# Side-chain replacements in a minibinder against a Heliorestis anti-sigma factor antagonist

The starting design was a 77-residue minibinder that laid two helices across a largely helical face of the anti-sigma factor antagonist from Heliorestis. All structures and binding effects described here, however plausible, were computed rather than measured.

Target sequence: MMNLQLEKVGQTLIVRYEGEIDMSVSNSIKEAIEREMEKERAKNLLFNLSKVDFIDSSGLGMLLGRYKYVVNVGGKITLTGANEVVDRLLDMSGLYGLMKHYRKEKLALRALEGDGVL

Starting binder sequence: MSVEEELRRIQRKLQKDIRKLAKIIEKKIAKKAESGGGDDDEEEEIEELEREWEATDALFQRNAAELQAELRRERRR

A model of the two together, with the target as the first chain:
Amino acid sequence: MMNLQLEKVGQTLIVRYEGEIDMSVSNSIKEAIEREMEKERAKNLLFNLSKVDFIDSSGLGMLLGRYKYVVNVGGKITLTGANEVVDRLLDMSGLYGLMKHYRKEKLALRALEGDGVL
Amino acid sequence: MSVEEELRRIQRKLQKDIRKLAKIIEKKIAKKAESGGGDDDEEEEIEELEREWEATDALFQRNAAELQAELRRERRR
């Protein structure tokens, strides 16, 4: 998937996506994340939204499914980089009650891995 | 109460329900793994909770979509 980058740091898989997250891509992103987390034995997920222009309800459902997935393996999920539009949508949808948002990727990673990885 | 306020209230409740369900399911799966696999009753209980998760997730997505649509209508006024 051309718009998707996955990087493991410590026990965290960092997901960076560019463009719109909607029904056309949500399942592909889900499957790529699950495959890579299992392959790398990652427990945490960090979603970098800095190049995400828009997310719809199917994309919100995809993030919710990632929350359930990481909770099942004893991990956590954090977000970073949401623009004003995406931030408002994530806030109003209640997802910030399940996964914290940090302005910078390093802070989001620190919350998952602790100080030693930063 | 405005339409937006009611939708936000429902969304907060669904988010809390989702958090509780995810943790209950995680704990039951962990207990099953500790015992080296569960019996048929434990599997059935987990399957029922998974169905409840899916139903709650669907309501969460539907209500979130209505919220998004309501905010777009307000911006066009």
């Amino acid at each position: 998937m051309m718009n998707l980058q996955l990087e493991k740091v410590g026990q965290t898989l960092i997901v960076r996506y560019e463009g719109e997250i909607d029904m056309s891509v949500s399942n592909s992103i889900k499957e790529a994340i699950e495959r890579e987390m299992e392959k790398e034995r990652a427990k945490n997920l960090l979603f970098n939204l800095s190049k995400v222009d828009f997310i719809d309800s199917s994309g919100l459902g995809m993030l919710l499914g990632r929350y359930k997935y990481v909770v099942n393996v004893g991990g956590k999920i954090t977000l970073t980089g949401a623009n004003e539009v995406v931030d408002r949508l994530l806030d109003m949808s209640g997802l910030y009650g399940l996964m914290k948002h940090y302005r910078k990727e390093k802070l989001a990673l620190r919350a998952l891995e602790g100080d030693g990885v930063l | 109460m405005s339409v937006e306020e009611e939708l936000r209230r429902i969304q907060r409740k669904l988010q809390k329900d989702i958090r509780k369900l995810a943790k209950i399911i995680e704990k039951k799966i962990a207990k099953k793994a500790e015992s080296g696999g569960g019996d048929d009753d434990e599997e059935e209980e987990i399957e029922e909770l998974e169905r409840e998760w899916e139903a709650t997730d669907a309501l969460f997505q539907r209500n979130a979509a209505e919220l998004q649509a309501e905010l777009r209508r307000e911006r066009r006024r």

Along binder helix 1, R8, Q11 and Q15 met target M92, S93, G94 and L98, while I18, A22 and E26 reached target L64, Y67, V71 and N72. On helix 2, W53 and F60 shared target L64, and E50 formed a salt bridge with target K68. Farther along that helix, L67, Q68 and L71 gathered around target M92. Each variant was compared with the parent sequence, meaning the best design at that point.

## The surface around target R88, S93 and G61

The first variant carried R75A, near the end of binder helix 2, and its predicted affinity worsened. Binder R75 had sat close to the like-charged target R88, whereas alanine made no consistent contact. Removing a repulsion would ordinarily be expected to help, so the contacts did not explain the loss. R75 was retained.

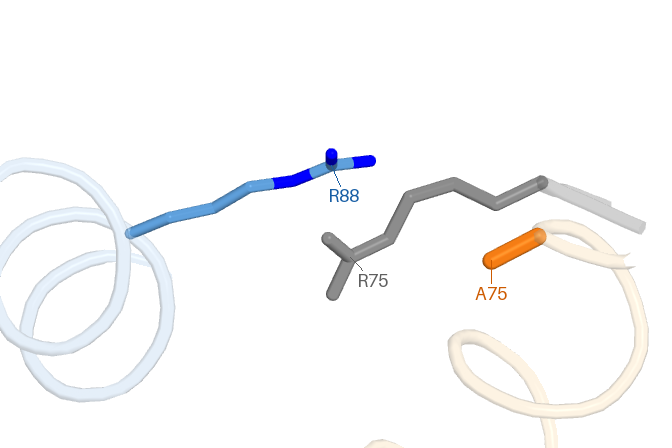
R75A beside target R88, with the old side chain in gray, the new one in orange and the target in blue. In every panel, a dashed line is a polar contact in that particular model; some don't hold up in repeat predictions, and the text doesn't count them.

After Q11L in helix 1, the binder showed a large loss in predicted affinity relative to the parent sequence. The glutamine had rested against target S93 and hydrogen bonded to its backbone. With leucine, the binder could not be placed reliably on the target. Leucine has no polar group on its side chain, which suggested that this position needed one. The replacement was discarded.

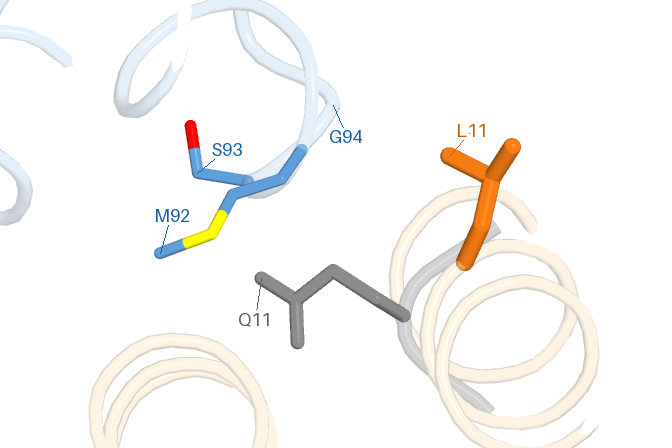
Q11L overlaid on the parent's pose, with target M92, S93 and G94.

With Q61E in helix 2, the binder was predicted to bind far more tightly. Glutamate lay against target G61 just as glutamine had, but the binder as a whole shifted. Binder L7 and Q11 now met target M92, and binder L14 met target S93. In exchange, Q11 gave up its packing and hydrogen bond at target S93, and binder Q15 left target G94.

The replacement added a negative charge with little change in shape and formed no salt bridge, so the benefit may have come from the reseating of helix 1. This variant became the parent sequence.

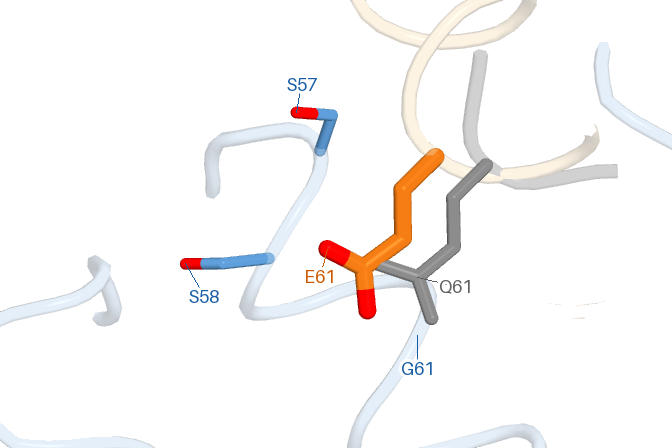
Q61E with target S57, S58 and G61.

## The central face and target K68

D57R, a turn away from binder E61, pushed modelled binding sharply downward. The aspartate had only grazed target G61 and L64, and the arginine variant had no well-defined binding arrangement. A long, positive side chain may have been hard to accommodate so close to the target helix, although size and charge could not be separated. The parent sequence was kept.

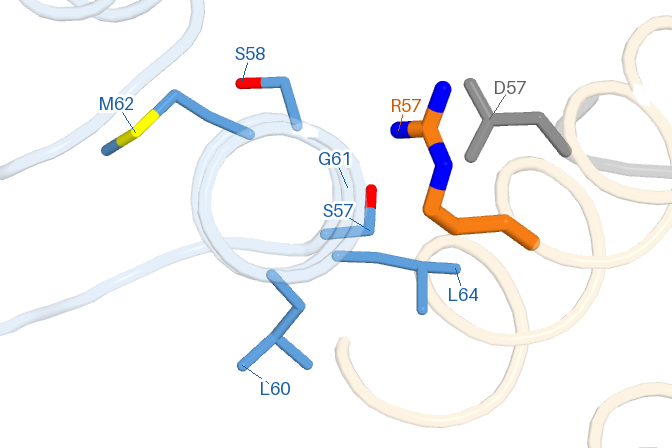
D57R superimposed on the parent's pose, near target S57, S58, L60, G61, M62 and L64.

D57M, at the same position, registered a drop in computed affinity. Methionine made firmer contact with target L64 than aspartate had, but the binder shifted. Helix 1 recovered its original contacts through Q11 and Q15 and lost the newer ones that L7, Q11 and L14 made with target M92 and S93. The added hydrophobic contact apparently did not repay the loss of that arrangement, and D57 stayed.

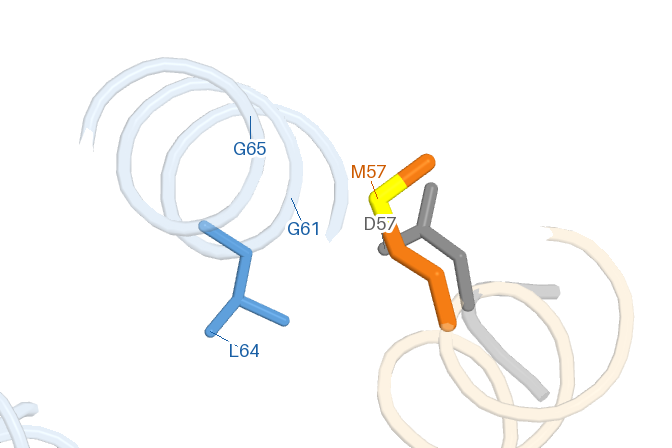
D57M with target G61, L64 and G65.

The predicted consequence of L14Y for complex formation was a large loss. In the parent sequence, this helix 1 leucine lay against target S93, whereas the tyrosine variant yielded no dependable model of the complex. A small serine allows a neighboring helix to approach closely, and there may have been too little room for a rigid aromatic ring. Leucine was retained.

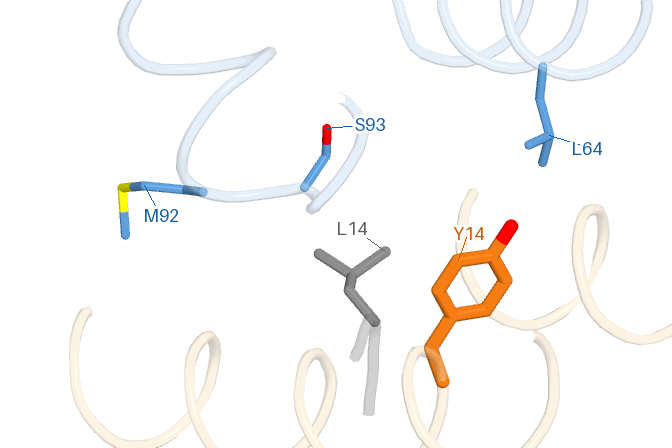
L14Y overlaid on the parent's pose, with target L64, M92 and S93.

The next variant carried E50W in helix 2, and its predicted affinity worsened greatly. The replacement removed the carboxylate that had paired with target K68, and the binder's position became uncertain. Tryptophan can lie along a lysine side chain, as binder W53 did, but it cannot form a salt bridge. Lost charge pairing, added bulk or both probably accounted for the result, and E50 was kept.

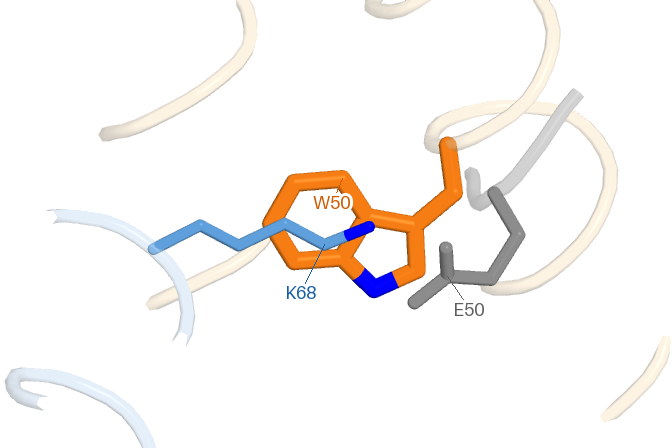
E50W placed on the parent's pose, beside target K68.

After F60K in helix 2, the binder fell far below the parent sequence in computed affinity. The phenylalanine ring had occupied a mostly nonpolar patch formed by target L60, L64, S93 and L95. No convincing bound arrangement emerged with lysine. Burying a charge among leucines means stripping away its water without supplying a partner, a likely reason for the loss. The replacement was rejected.

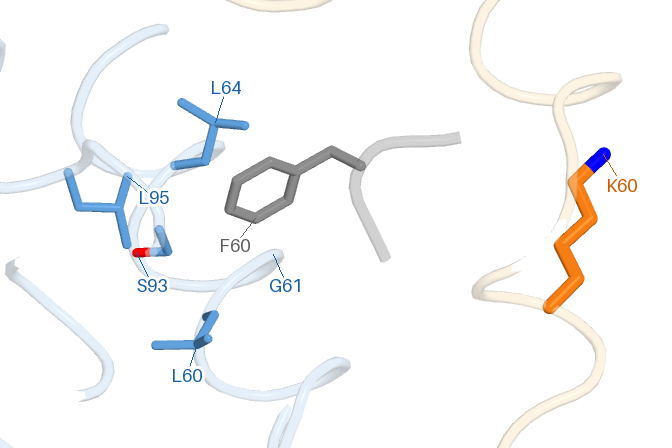
F60K superimposed on the parent's pose, among target L60, G61, L64, S93 and L95.

## The rim near target D91 and the binder's outer surface

With Q11R in helix 1, the binder was expected to bind more tightly. In the parent sequence, Q11 rested on target M92. Arginine preserved that contact and added a salt bridge to target D91. Its long aliphatic stem suits a neighboring methionine while its charged tip reaches an acid, which plausibly explained the gain and agreed with the poor result for the wholly nonpolar leucine. The new parent sequence carried both Q61E and Q11R.

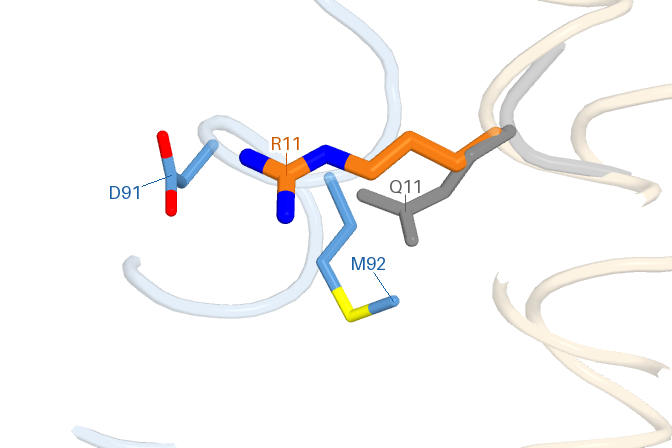
Q11R with target D91 and M92.

R62G drove predicted binding steeply downward. Binder R62 had made no lasting contact with the target, yet the glycine variant could not be positioned with confidence, so no direct contact explained the effect. Glycine favors a flexible backbone and may have destabilized helix 2 immediately beside F60 and E61. Arginine was retained.

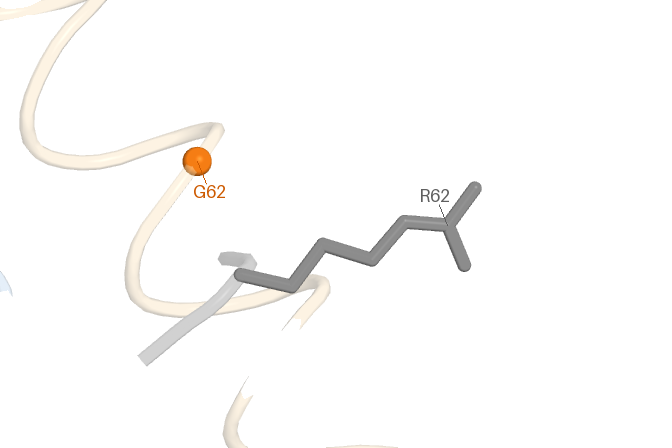
R62G overlaid on the parent's pose, with no target residue near enough to be drawn.

## Along the target helix from L60 to V71

I25T in helix 1 registered about the same computed affinity as the parent sequence. Isoleucine had touched target Y67, K68 and V71. The smaller threonine kept Y67 and V71 but lost K68, while binder W53 gained a contact with target Y67. Threonine shares isoleucine's branching near the backbone and apparently preserved enough of the fit. With no clear gain, it was not carried forward.

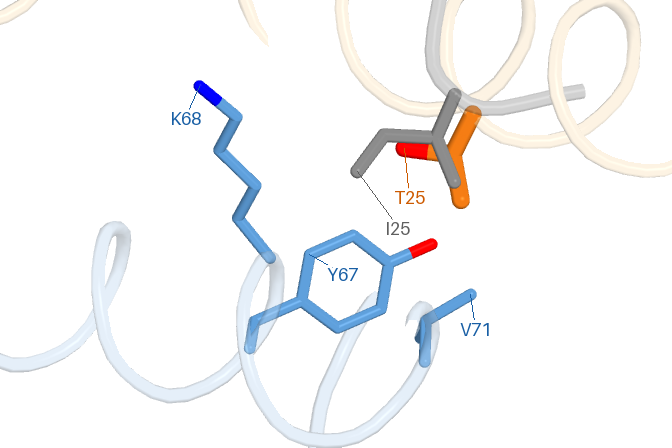
I25T with target Y67, K68 and V71.

F60W made essentially no difference to predicted complex formation. Tryptophan kept the phenylalanine's contacts with target L60, L64, S93 and L95, reached target G61 and hydrogen bonded to the backbone of target S93. Elsewhere, binder Q15 gained a hydrogen bond to the backbone of target D91, and binder L67 lost touch with target S93. Taken with the lysine result, this suggested that the patch accepted either aromatic ring, with no net reward for the added hydrogen bonds. F60 stayed.

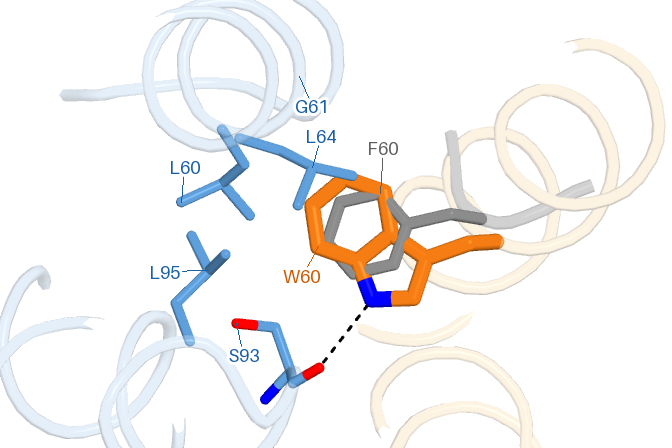
F60W among target L60, G61, L64, S93 and L95.

D57R was tried again, now in the parent sequence containing R11, and predicted affinity worsened severely. As before, aspartate had only brushed target G61 and L64, and arginine left the complex poorly defined. The new salt bridge on helix 1 evidently did not compensate. Since methionine had also fared worse, the position appeared to prefer a short or acidic side chain.

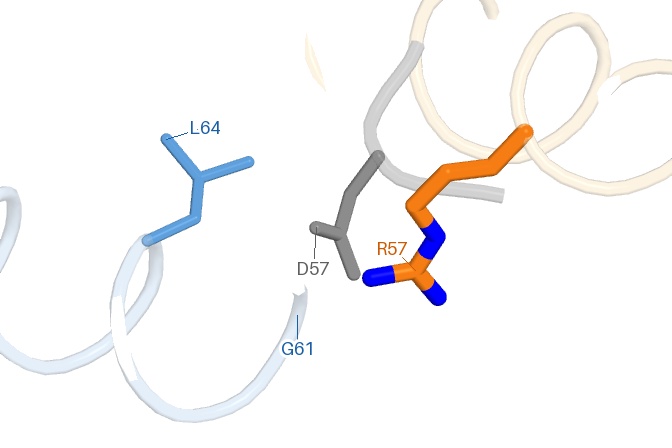
D57R placed on the pose of the R11-containing parent, with target G61 and L64.

After L21Q in helix 1, the binder showed a large loss in modelled affinity. The leucine had packed against target L64, which binder W53 and F60 also contacted from the other helix. With glutamine, no reliable placement was found. A polar amide probably suited this hydrophobic cluster poorly and may also have loosened the packing between the binder's helices. L21 was kept.

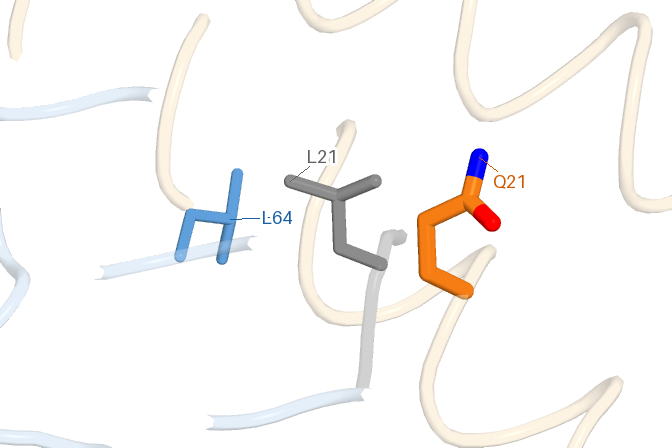
L21Q superimposed on the parent's pose, beside target L64.

## The target's F54–D56 loop and nearby L89

With A64M in helix 2, the binder was predicted to bind more loosely. Alanine had touched target S57, and methionine extended that contact to target L60, L89 and S93. At the same time, binder L67 lost its own contacts with L89 and S93. The larger side chain seemed to displace a neighbor from surface that was already well covered, and alanine was retained.

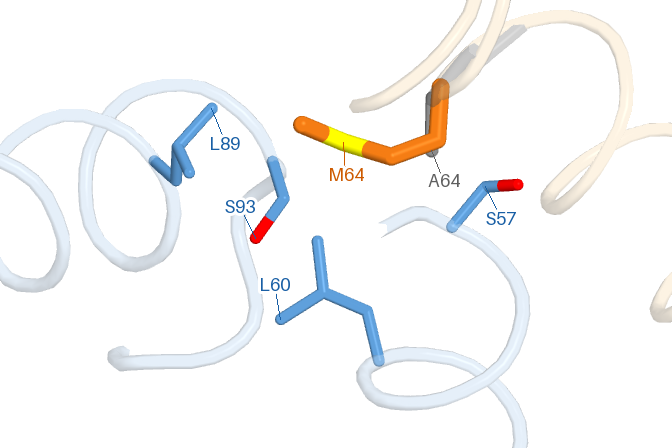
A64M with target S57, L60, L89 and S93.

Q68Y, a turn farther along helix 2, pushed computed binding far downward. Glutamine had lain against target F54, D56 and L89 and hydrogen bonded to the backbone of target I55. Tyrosine kept F54 and L89 but lost D56 and the hydrogen bond. The binder also shifted: among other changes, its L7 left target M92, and its W53 traded target K68 for L60. The loop probably favored an amide able to pair with its backbone over a bulky ring. The parent sequence was unchanged.

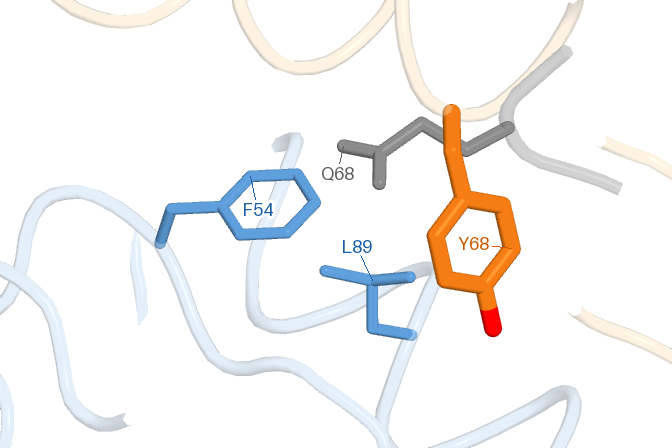
Q68Y with target F54 and L89, with the parent binder overlaid on the variant's pose.

## The complete interface

The best design carried Q11R and Q61E, and its predicted binding was far better than that of the starting design. Its interface was modelled with confidence.

Final binder sequence: MSVEEELRRIRRKLQKDIRKLAKIIEKKIAKKAESGGGDDDEEEEIEELEREWEATDALFERNAAELQAELRRERRR

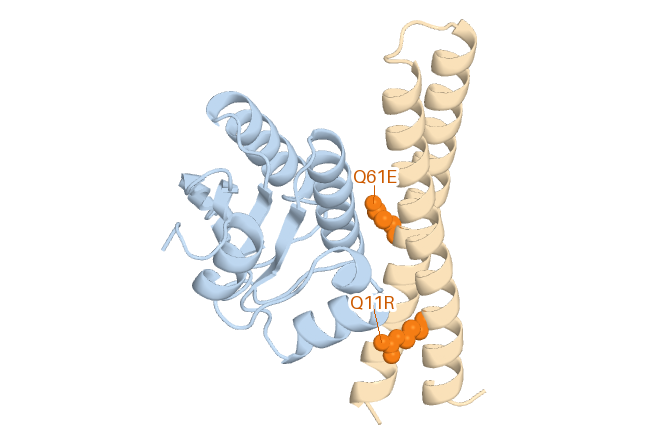
The whole final complex, with the target in pale blue, the binder in pale orange and the side chains of binder R11 and E61 as orange spheres.

The predictions favored a binder with a nonpolar center: an aromatic residue at position 60 over target L60, L64 and L95, leucine at 21 against target L64, and leucine at 14 against target S93. Position 25 accepted either isoleucine or threonine. Around this center they favored matched polar groups, with arginine at 11 for target D91, glutamate at 50 for target K68, and glutamine at 68 for the backbone of target I55. Glutamate at 61, facing target G61, gave the largest predicted gain, possibly by changing how the binder sat.

The predictions disfavored lysine or glutamine in the hydrophobic cluster, bulkier side chains at binder positions 14, 57, 64 and 68, and nonpolar replacements at 11 and 50. They also favored keeping R75 and avoiding glycine at 62 within helix 2. Extra local packing was not rewarded when it came at the expense of the binder's contacts with target L89, M92 and S93.